The target is a CBS domain-containing protein from Candidatus Desantisbacteria.

Target sequence: MGGVISVHLDDLVRIVAQTLNQNRIHAVSVVTKDGAVVGVISEIDVIGAIDEDIDTLKAEDIMCSSCIRTITPQSPLIEAAKMMREIKCHRLLIMGEDAKDDVAVGVLSASDIVAEMAKNN
Starting binder sequence: PSLEEIFEILLNWLESAHEKYLKEEGGRRQARKVMIAIVEVRQVFKKSKSLEEAIERLRNAPGFERLKKIAEDFPTPESRVFLEKFVNN

A model of the two together, with the target as the first chain:
């Protein structure tokens, strides 16, 4: 799965929910106007707003800023799996080679790791 | 102080603030604001060729008021450098 689908930090949570549903994906990155990643929103984060006014809350109000973990496209699968277990995140952002850009180039999910494990035996 | 030295001081300040807010009960809102500020500071310094250019860019950045608020809420020797160079100069 190439590319990263993103929402802007000022987008309403309703827009986040529509983005997840319309693209049939389980998480999005949250970006600034310049495309720099500031957080991640998963379906669990959106569900957490079920009792809130999602036409008022913004992506930045529900995002996780601690789930931004840097792995590169060259990172070993085992390192990504260990990181997911240690920080208890089901998704990691794949960052560009220049960490100073703060730009995500992809998302690695627990499902992606399981799919790879299914191939190697 | 060089452009690179100031950049490191600002990042150290903001990264420390981010870690502190993540550990505090109810601090996730503040941590989100600090992460946004970290990203904006990195973008400003990446685009800047001099300290004067970084000052001008940061003062005009959307998150400049956020940086000032963080300095009020998390005062350190490093935040004083921010105030002296970017706010009070």
């Amino acid at each position: 799965m190439g590319g990263v689908i993103s929402v802007h930090l000022d987008d309403l949570v309703r827009i986040v929910a529509q983005t997840l549903n319309q693209n049939r994906i389980h998480a999005v990155s949250v970006v600034t106007k310049d495309g720099a990643v500031v957080g991640v929103i998963s379906e669990i984060d959106v569900i957490g707003a079920i009792d809130e006014d999602i036409d008022t809350l913004k992506a930045e109000d529900i995002m996780c800023s601690s789930c931004i973990r840097t792995i590169t496209p060259q990172s070993p699968l085992i390192e990504a799996a260990k990181m997911m277990r240690e920080i208890k995140c089901h998704r990691l952002l794949i960052m560009g080679e220049d960490a100073k850009d703060d730009v995500a180039v992809g998302v690695l999910s627990a499902s992606d790791i399981v799919a790879e494990m299914a191939k190697n035996n | 102080p060089s452009l690179e030295e100031i950049f490191e001081i600002l990042l150290n300040w903001l990264e420390s603030a981010h870690e502190k807010y993540l550990k505090e009960e109810g601090g996730r809102r503040q941590a989100r604001k600090v992460m946004i500020a970290i990203v904006e500071v990195r973008q400003v310094f990446k685009k800047s060729k001099s300290l004067e250019e970084a000052i001008e860019r940061l003062r005009n950045a959307p998150g400049f008021e956020r940086l000032k608020k963080i300095a009020e809420d998390f005062p350190t020797p490093e935040s004083r450098v921010f105030l002296e160079k970017f706010v009070n100069n």

Every structure and every outcome described here is computed by a structure prediction model, and none has been checked at the bench.

### Trial 1: R28K

The mutation replaces one positively charged residue with another on the binder's helix 2. R28 makes no lasting contact with the target.

The modelled interface improves, and R28K is carried forward into the current lead. K28 makes no lasting contact either. The differences lie elsewhere: the binder's F7 now rests against the target's K100, while the binder's K47 loses its salt bridge with the target's D34. Neither change follows obviously from swapping R28 for lysine, so the contacts don't explain the gain.

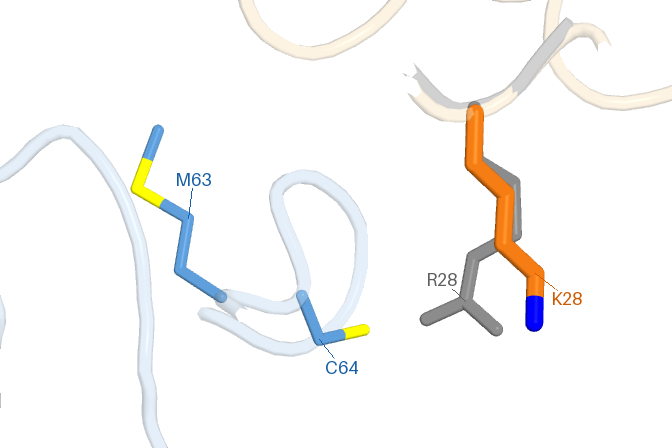
R28K, with the old side chain in gray, the new one in orange and the target's M63 and C64 in blue. Throughout, dashed lines are the polar contacts of just the one model drawn; the text follows the consensus of the predictions, so the two can differ.

### Trial 2: V39I, K46Q

Both mutations are on helix 2. In the current lead, V39 nestles against the target's A36, V38 and D102, and K46 lies along the target's K100. Isoleucine is slightly larger than valine; glutamine is polar like lysine but carries no charge.

The variant is much less likely to bind, by the model, which finds no arrangement of the two proteins it trusts. The current lead stays as it was. The added bulk at 39, the lost charge at 46, or both may be responsible; the pair can't be separated here.

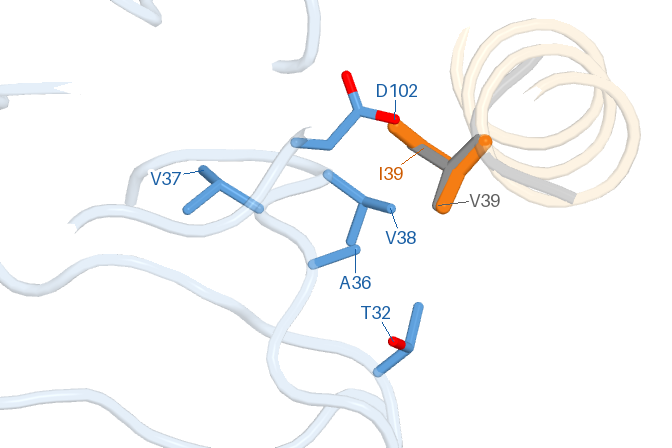
V39I laid onto the earlier design's pose, near the target's A36, V38 and D102.

### Trial 3: Q43R, K46R

Two arginines enter helix 2. Q43 only grazes the target's D34, A36, K100 and D102, and K46 lies against the target's K100.

This pair is predicted to strengthen binding, and both mutations join the current lead. R43 now forms a salt bridge with D34 and rests against it, where the neutral glutamine had only a loose touch. R46 keeps its neighbor's contact with K100. The binder's R29 also gains a salt bridge with the target's D61. Pairing positive arginine with negative aspartate probably helps, though the trial doesn't show how much each mutation contributes.

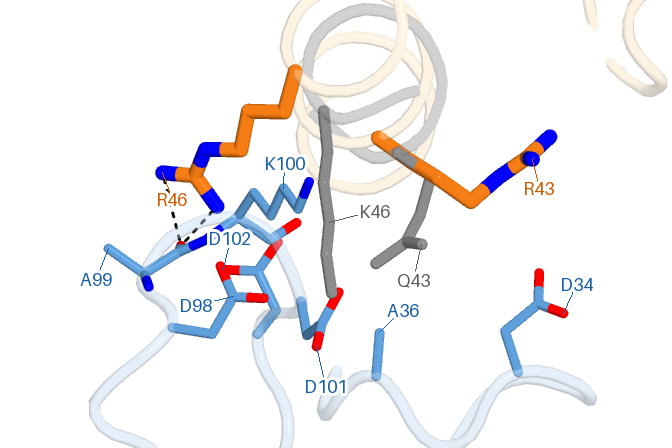
Q43R and K46R beside the target's D34, K100 and D101.

### Trial 4: A31K, R43K

On helix 2, A31 lightly touches the target's S65, and R43 holds its salt bridge with D34. Both positions become lysine.

The modelled interaction gets far weaker, so neither mutation is kept. K43 still makes a salt bridge with D34 but no longer lies snugly against it, and K31 has only light contact with S65 and S66. The salt bridge between the binder's R29 and the target's D61 is gone too. Keeping the charge at 43 is evidently not enough to rescue this pair; a long, charged side chain at 31 may also fit poorly.

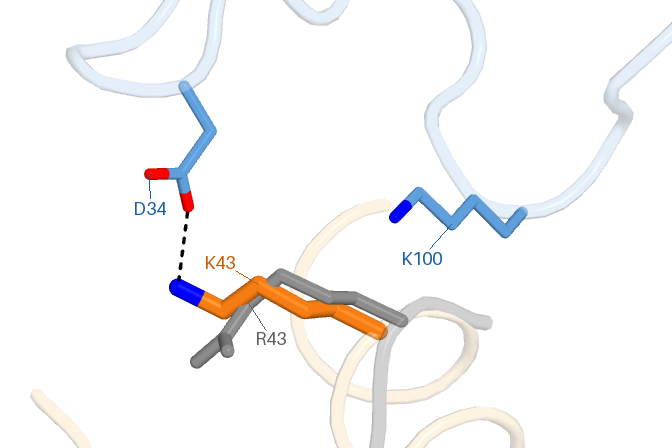
R43K beside the target's D34 and K100.

### Trial 5: I36N, R46E

I36 sits in the middle of helix 2 and lies against the target's L9, V38, E60 and M63, a largely greasy patch. R46 rests on K100. The mutations bring in a polar side chain at 36 and reverse the charge at 46.

By the model, the variant is about as likely to bind as the current lead, which stays in place. The binder, however, settles in a different pose. There N36 hydrogen-bonds to the backbone of M63 and S65 and to the side chain of S65, while E46 makes no lasting contact. The new hydrogen bonds may make up for the lost greasy contact, but because the pose shifts, this is no like-for-like test of either position.

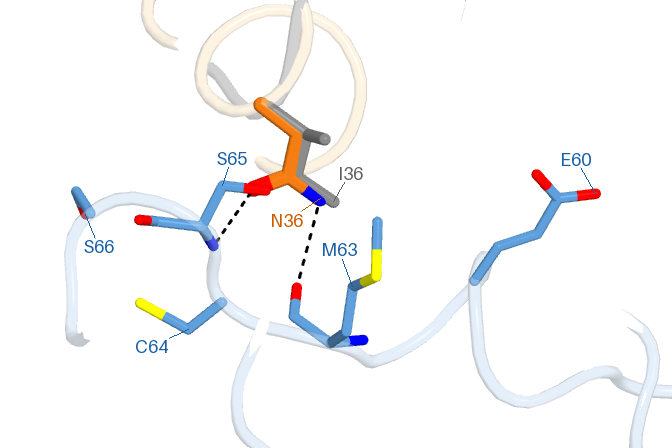
I36N, with the old binder laid onto the new pose, near the target's E60, M63 and S65.

### Trial 6: R42A

R42, on helix 2, forms a salt bridge with the target's D102. Alanine cuts the side chain back to a single small, uncharged group.

The modelled interaction gets far weaker, and the prediction no longer settles on a credible complex. The current lead keeps R42. With only one mutation made, the drop belongs to this position, and the likely reason is the loss of a positive charge facing D102.

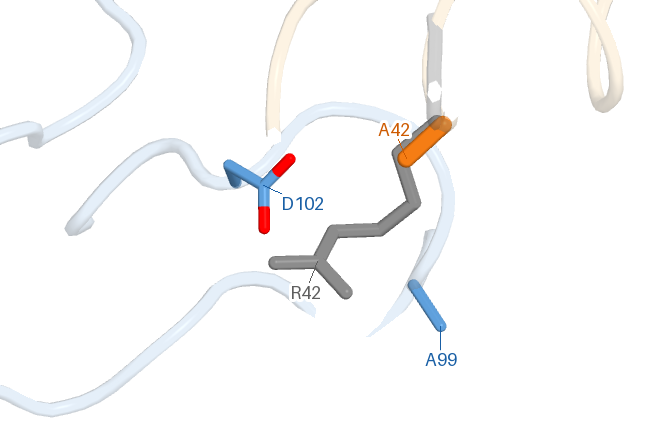
R42A laid onto the earlier design's pose, near the target's A99 and D102.

### Trial 7: R46Y

R46 lies against the target's K100. Tyrosine swaps its charge for a broad aromatic ring.

The predicted binding hardly moves, and the mutation is not carried forward. Y46 still rests against K100, which may be why so little changes. The salt bridge between the binder's R29 and the target's D61 disappears without an evident penalty, so that bridge seems dispensable here.

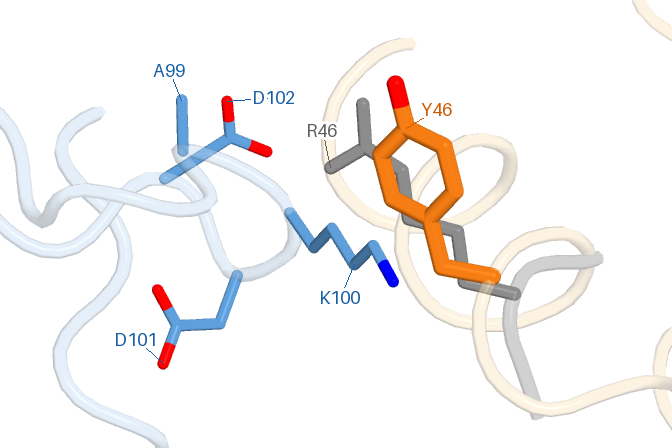
R46Y beside the target's K100, D101 and D102.

### Trial 8: R46M

The same position now receives methionine, which is flexible, greasy and uncharged. The residue it replaces, R46, rests on K100.

Binding is predicted to weaken greatly, with no trustworthy pose left, and the current lead is unchanged. Methionine has neither arginine's charge nor the broad, flat group that arginine and tyrosine share, which may be why it does worse than tyrosine.

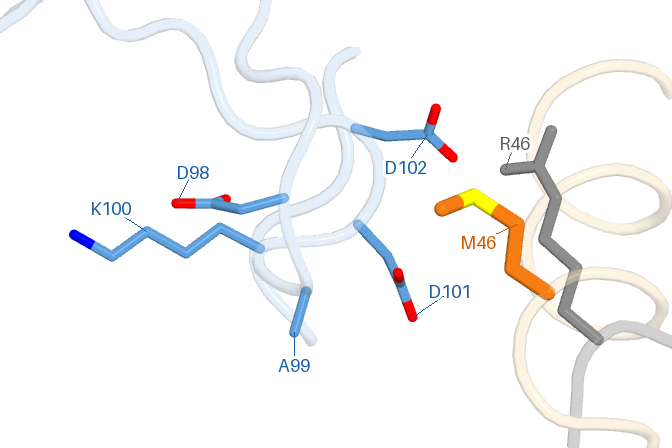
R46M near the target's K100, D101 and D102.

### Trial 9: K33L, R46K

K33, on helix 2, makes no lasting contact with the target, and R46 rests on K100. The first mutation replaces a charge with a greasy side chain; the second keeps the charge but changes its shape.

The modelled interface deteriorates sharply, no dependable complex emerges, and both mutations are dropped. Since K33 isn't at the interface, position 46 is the more natural suspect, but this pair alone can't settle it.

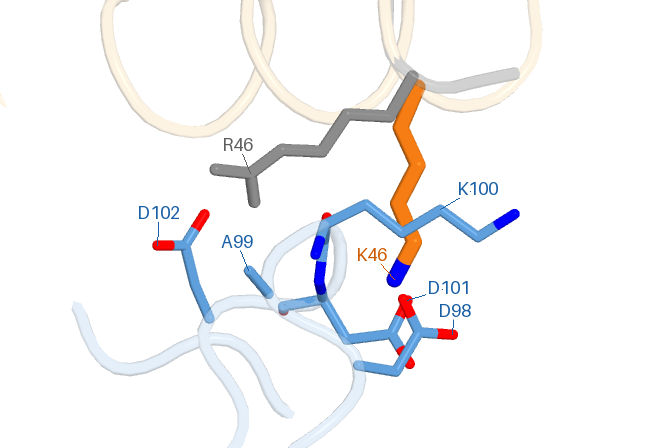
R46K laid onto the earlier design's pose, near the target's K100, D101 and D102.

### Trial 10: R46K

Here R46K is made alone, again replacing the arginine that lies against K100.

The variant is much less likely to bind, by the model, and the current lead keeps R46. K46 only brushes K100 and D101, and the binder's H18 loses its contact with the target's S66. So this mutation is enough by itself for a large predicted loss. Lysine matches arginine's charge but lacks its broad, flat end, which probably leaves it with less to rest against the target.

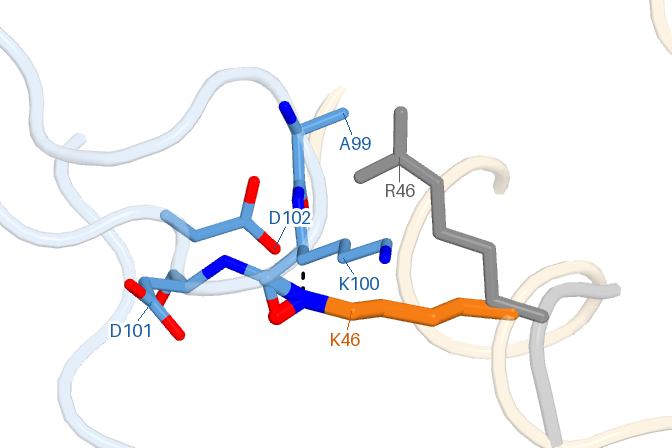
R46K beside the target's K100, D101 and D102.

### Trial 11: L22A, R66M

L22, on helix 1, lies against the target's S66. R66, on helix 4, has no lasting contact with the target.

The pair is predicted to strengthen binding, and both mutations enter the current lead. A22 makes only a slight touch on S66, and M66 stays clear of the target. The R29–D61 salt bridge is lost again. Greasy leucine may gain little from polar serine, so trimming it could be cheap, but that doesn't explain an improvement, nor does the trial say which mutation brings it.

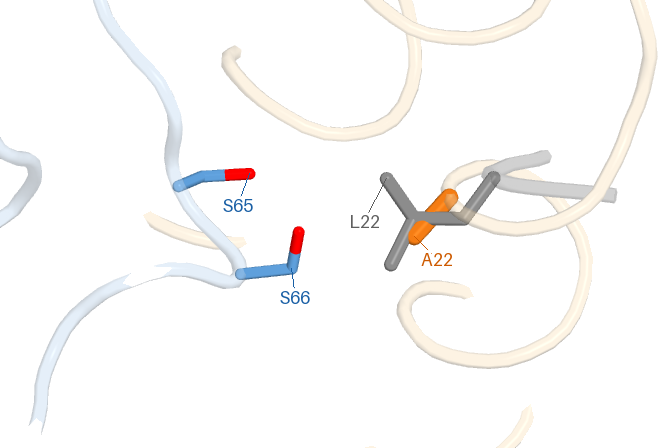
L22A near the target's S65 and S66.

### Trial 12: E4S, H18M

Both positions are on helix 1. E4 makes no lasting contact with the target, whereas H18 hydrogen-bonds to S65 and rests against S65 and S66.

The modelled interaction gets far weaker, without a pose the model can stand behind, and the current lead stays. Methionine's greasy side chain is a poor stand-in for a polar ring that hydrogen-bonds to serine, so H18M is the likelier cause, though E4S isn't ruled out.

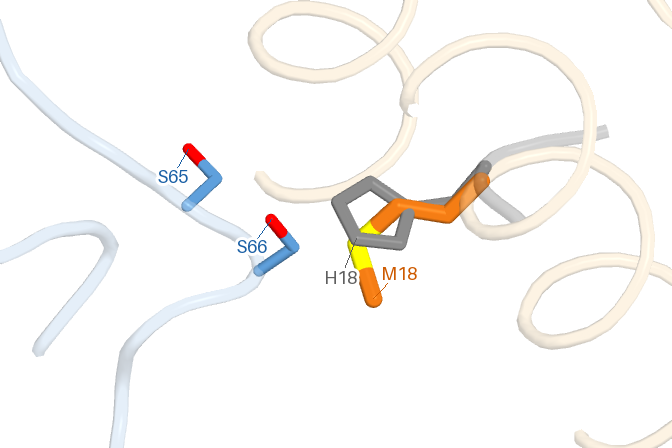
H18M near the target's S65 and S66.

### Trial 13: I36K, R42M, R46K

Three contact residues on helix 2 change together. I36 lies against the target's L9, V38 and M63; R42 contacts D102 and forms a salt bridge with it; R46 rests on K100 and D101, with a salt bridge to D101.

Binding is predicted to weaken greatly, and no reliable complex is found. None of the three is kept. R42M removes a charge facing D102, and R46K has already proved costly in the model by itself, so the result says little about I36K.

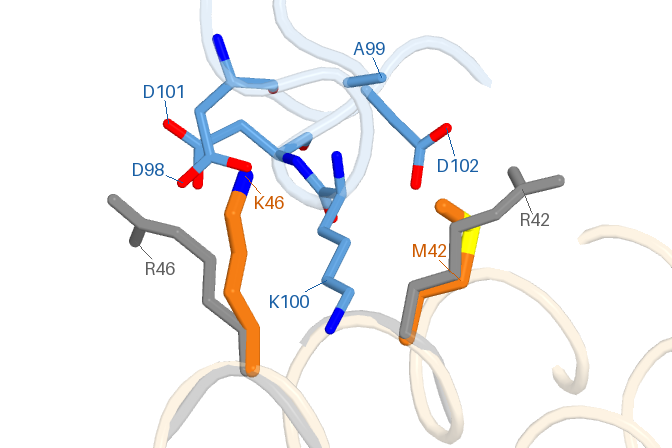
R42M and R46K laid onto the earlier design's pose, near the target's K100, D101 and D102.

### Trial 14: A31L, V39Y

A31 lightly touches S65, while V39 sits against A36, V38 and D102. Both mutations add bulk to helix 2.

The modelled interface deteriorates badly, again without a believable pose, and the current lead remains. Crowding is a reasonable guess, at either position or both.

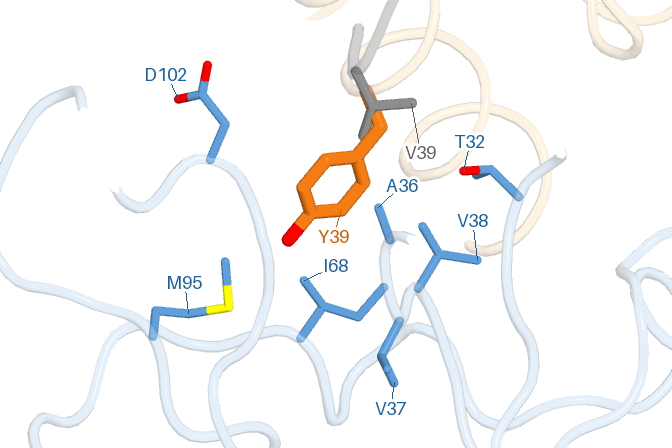
V39Y near the target's A36, V38 and D102.

### Trial 15: V39E, R46I

V39 keeps the same three target neighbors, and R46 contacts K100 and D101, bridging to the latter. The mutations put a negative charge at 39 and remove the positive one at 46.

The variant is far less likely to bind, by the model, which offers no firm pose, and the current lead stands. E39 would bring a negative charge near the negative D102, a probable source of repulsion, but losing R46 may matter as much.

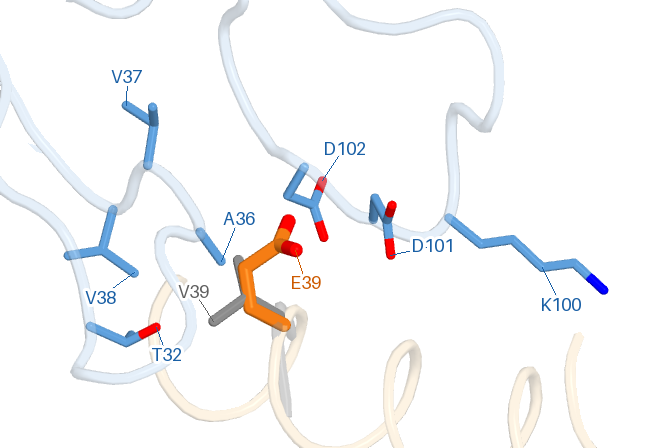
V39E laid onto the earlier design's pose, near the target's A36, V38 and D102.

### Trial 16: V39W

This time V39 changes alone, from a compact side chain against A36, V38 and D102 to the largest of the natural ones.

A large loss of binding is predicted, with no settled pose, and V39 stays in the current lead. Tryptophan is probably too big for the space that valine fills.

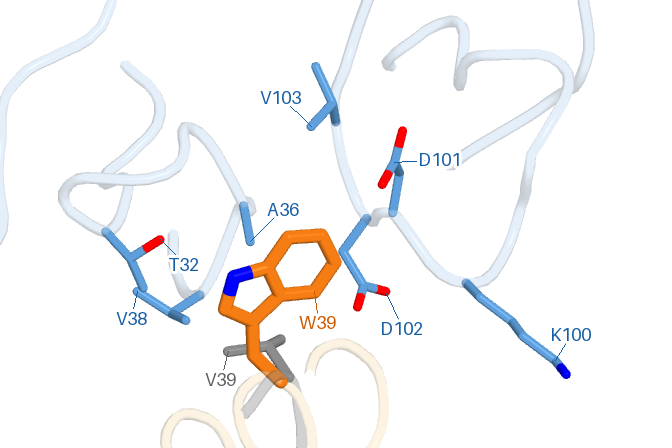
V39W laid onto the earlier design's pose, near the target's A36, V38 and D102.

### Trial 17: F7L, Q30M, V34I

F7 is on helix 1; Q30 and V34 are on helix 2. None makes lasting contact with the target in the current lead.

The modelled interface improves, and all three mutations are carried forward. L7, M30 and I34 still make no lasting contact, though the binder's unchanged I36 now also reaches the target's E60. The benefit may come through the binder's own packing, but the contacts don't show this, and the three can't be told apart.

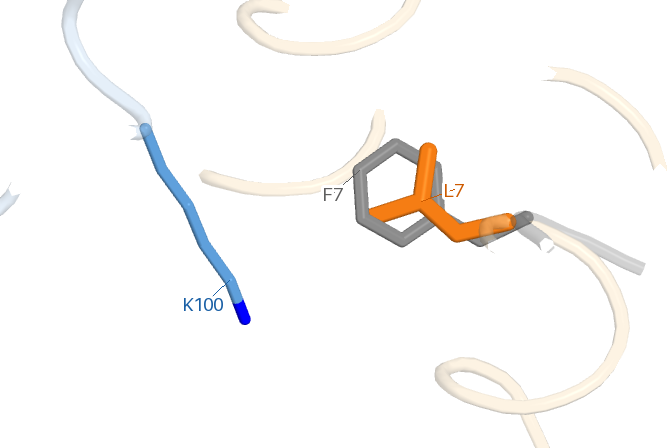
F7L near the target's K100.

### Trial 18: A37R

A37, on helix 2, has no lasting contact with the target. Arginine adds length and a positive charge.

The prediction stays level, and the mutation is not adopted. R37 finds no lasting partner on the target either, which fits the lack of change.

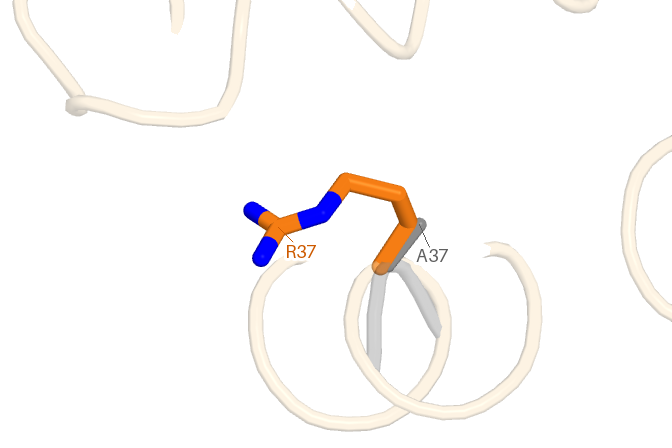
A37R, with no target residue close enough to be drawn.

### The final design

The best design overall is the lead from trial 17. It carries F7L, L22A, R28K, Q30M, V34I, Q43R, K46R and R66M, and is predicted to bind far better than the starting binder.

Final binder sequence: PSLEEILEILLNWLESAHEKYAKEEGGKRMARKIMIAIVEVRRVFRKSKSLEEAIERLRNAPGFEMLKKIAEDFPTPESRVFLEKFVNN

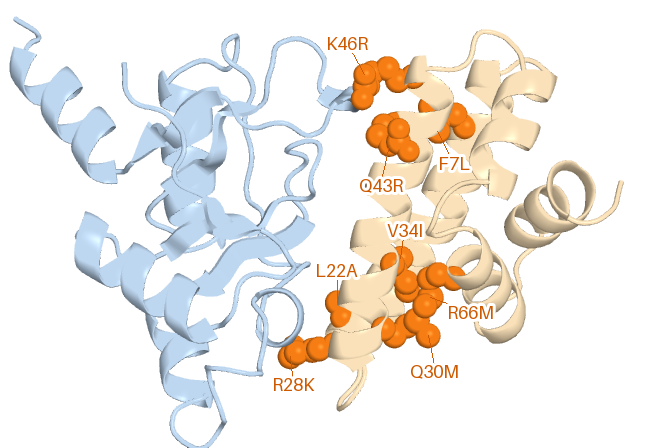
The whole final complex, with the target in pale blue, the binder in pale orange and the side chains that differ from the start as orange spheres.

### What this target wants from a binder

The predictions favor a helix 2 that sets a small greasy center among positive charges. V39 lies against A36, V38 and D102, and should stay compact: tryptophan alone is very costly, and isoleucine, tyrosine and glutamate all fail in company with other mutations. I36 and M35 supply greasy contact around V38. I36 is less clear-cut, since asparagine holds level in a shifted pose, and M35 is never varied.

Around that center, the target's aspartates favor arginine. R42 faces D102, and losing it is costly. R43 pairs with D34, where lysine keeps the salt bridge but does poorly alongside A31K. At 46, arginine is the best choice seen; tyrosine holds level, while lysine and methionine each do much worse alone. R32, also never varied, hydrogen-bonds to the backbone of D61 and M63.

On helix 1, H18 offers a polar ring to S65, and replacing it with methionine looks unwise, though that rests on a paired trial. Position 22 appears to tolerate a small side chain near S66.

The predictions advise against adding bulk or negative charge at 39, removing the charge at 42, and assuming that lysine can replace arginine at the interface. Some gains come with mutations that never touch the target, so positions away from the interface also deserve attention, even when the contacts can't say why.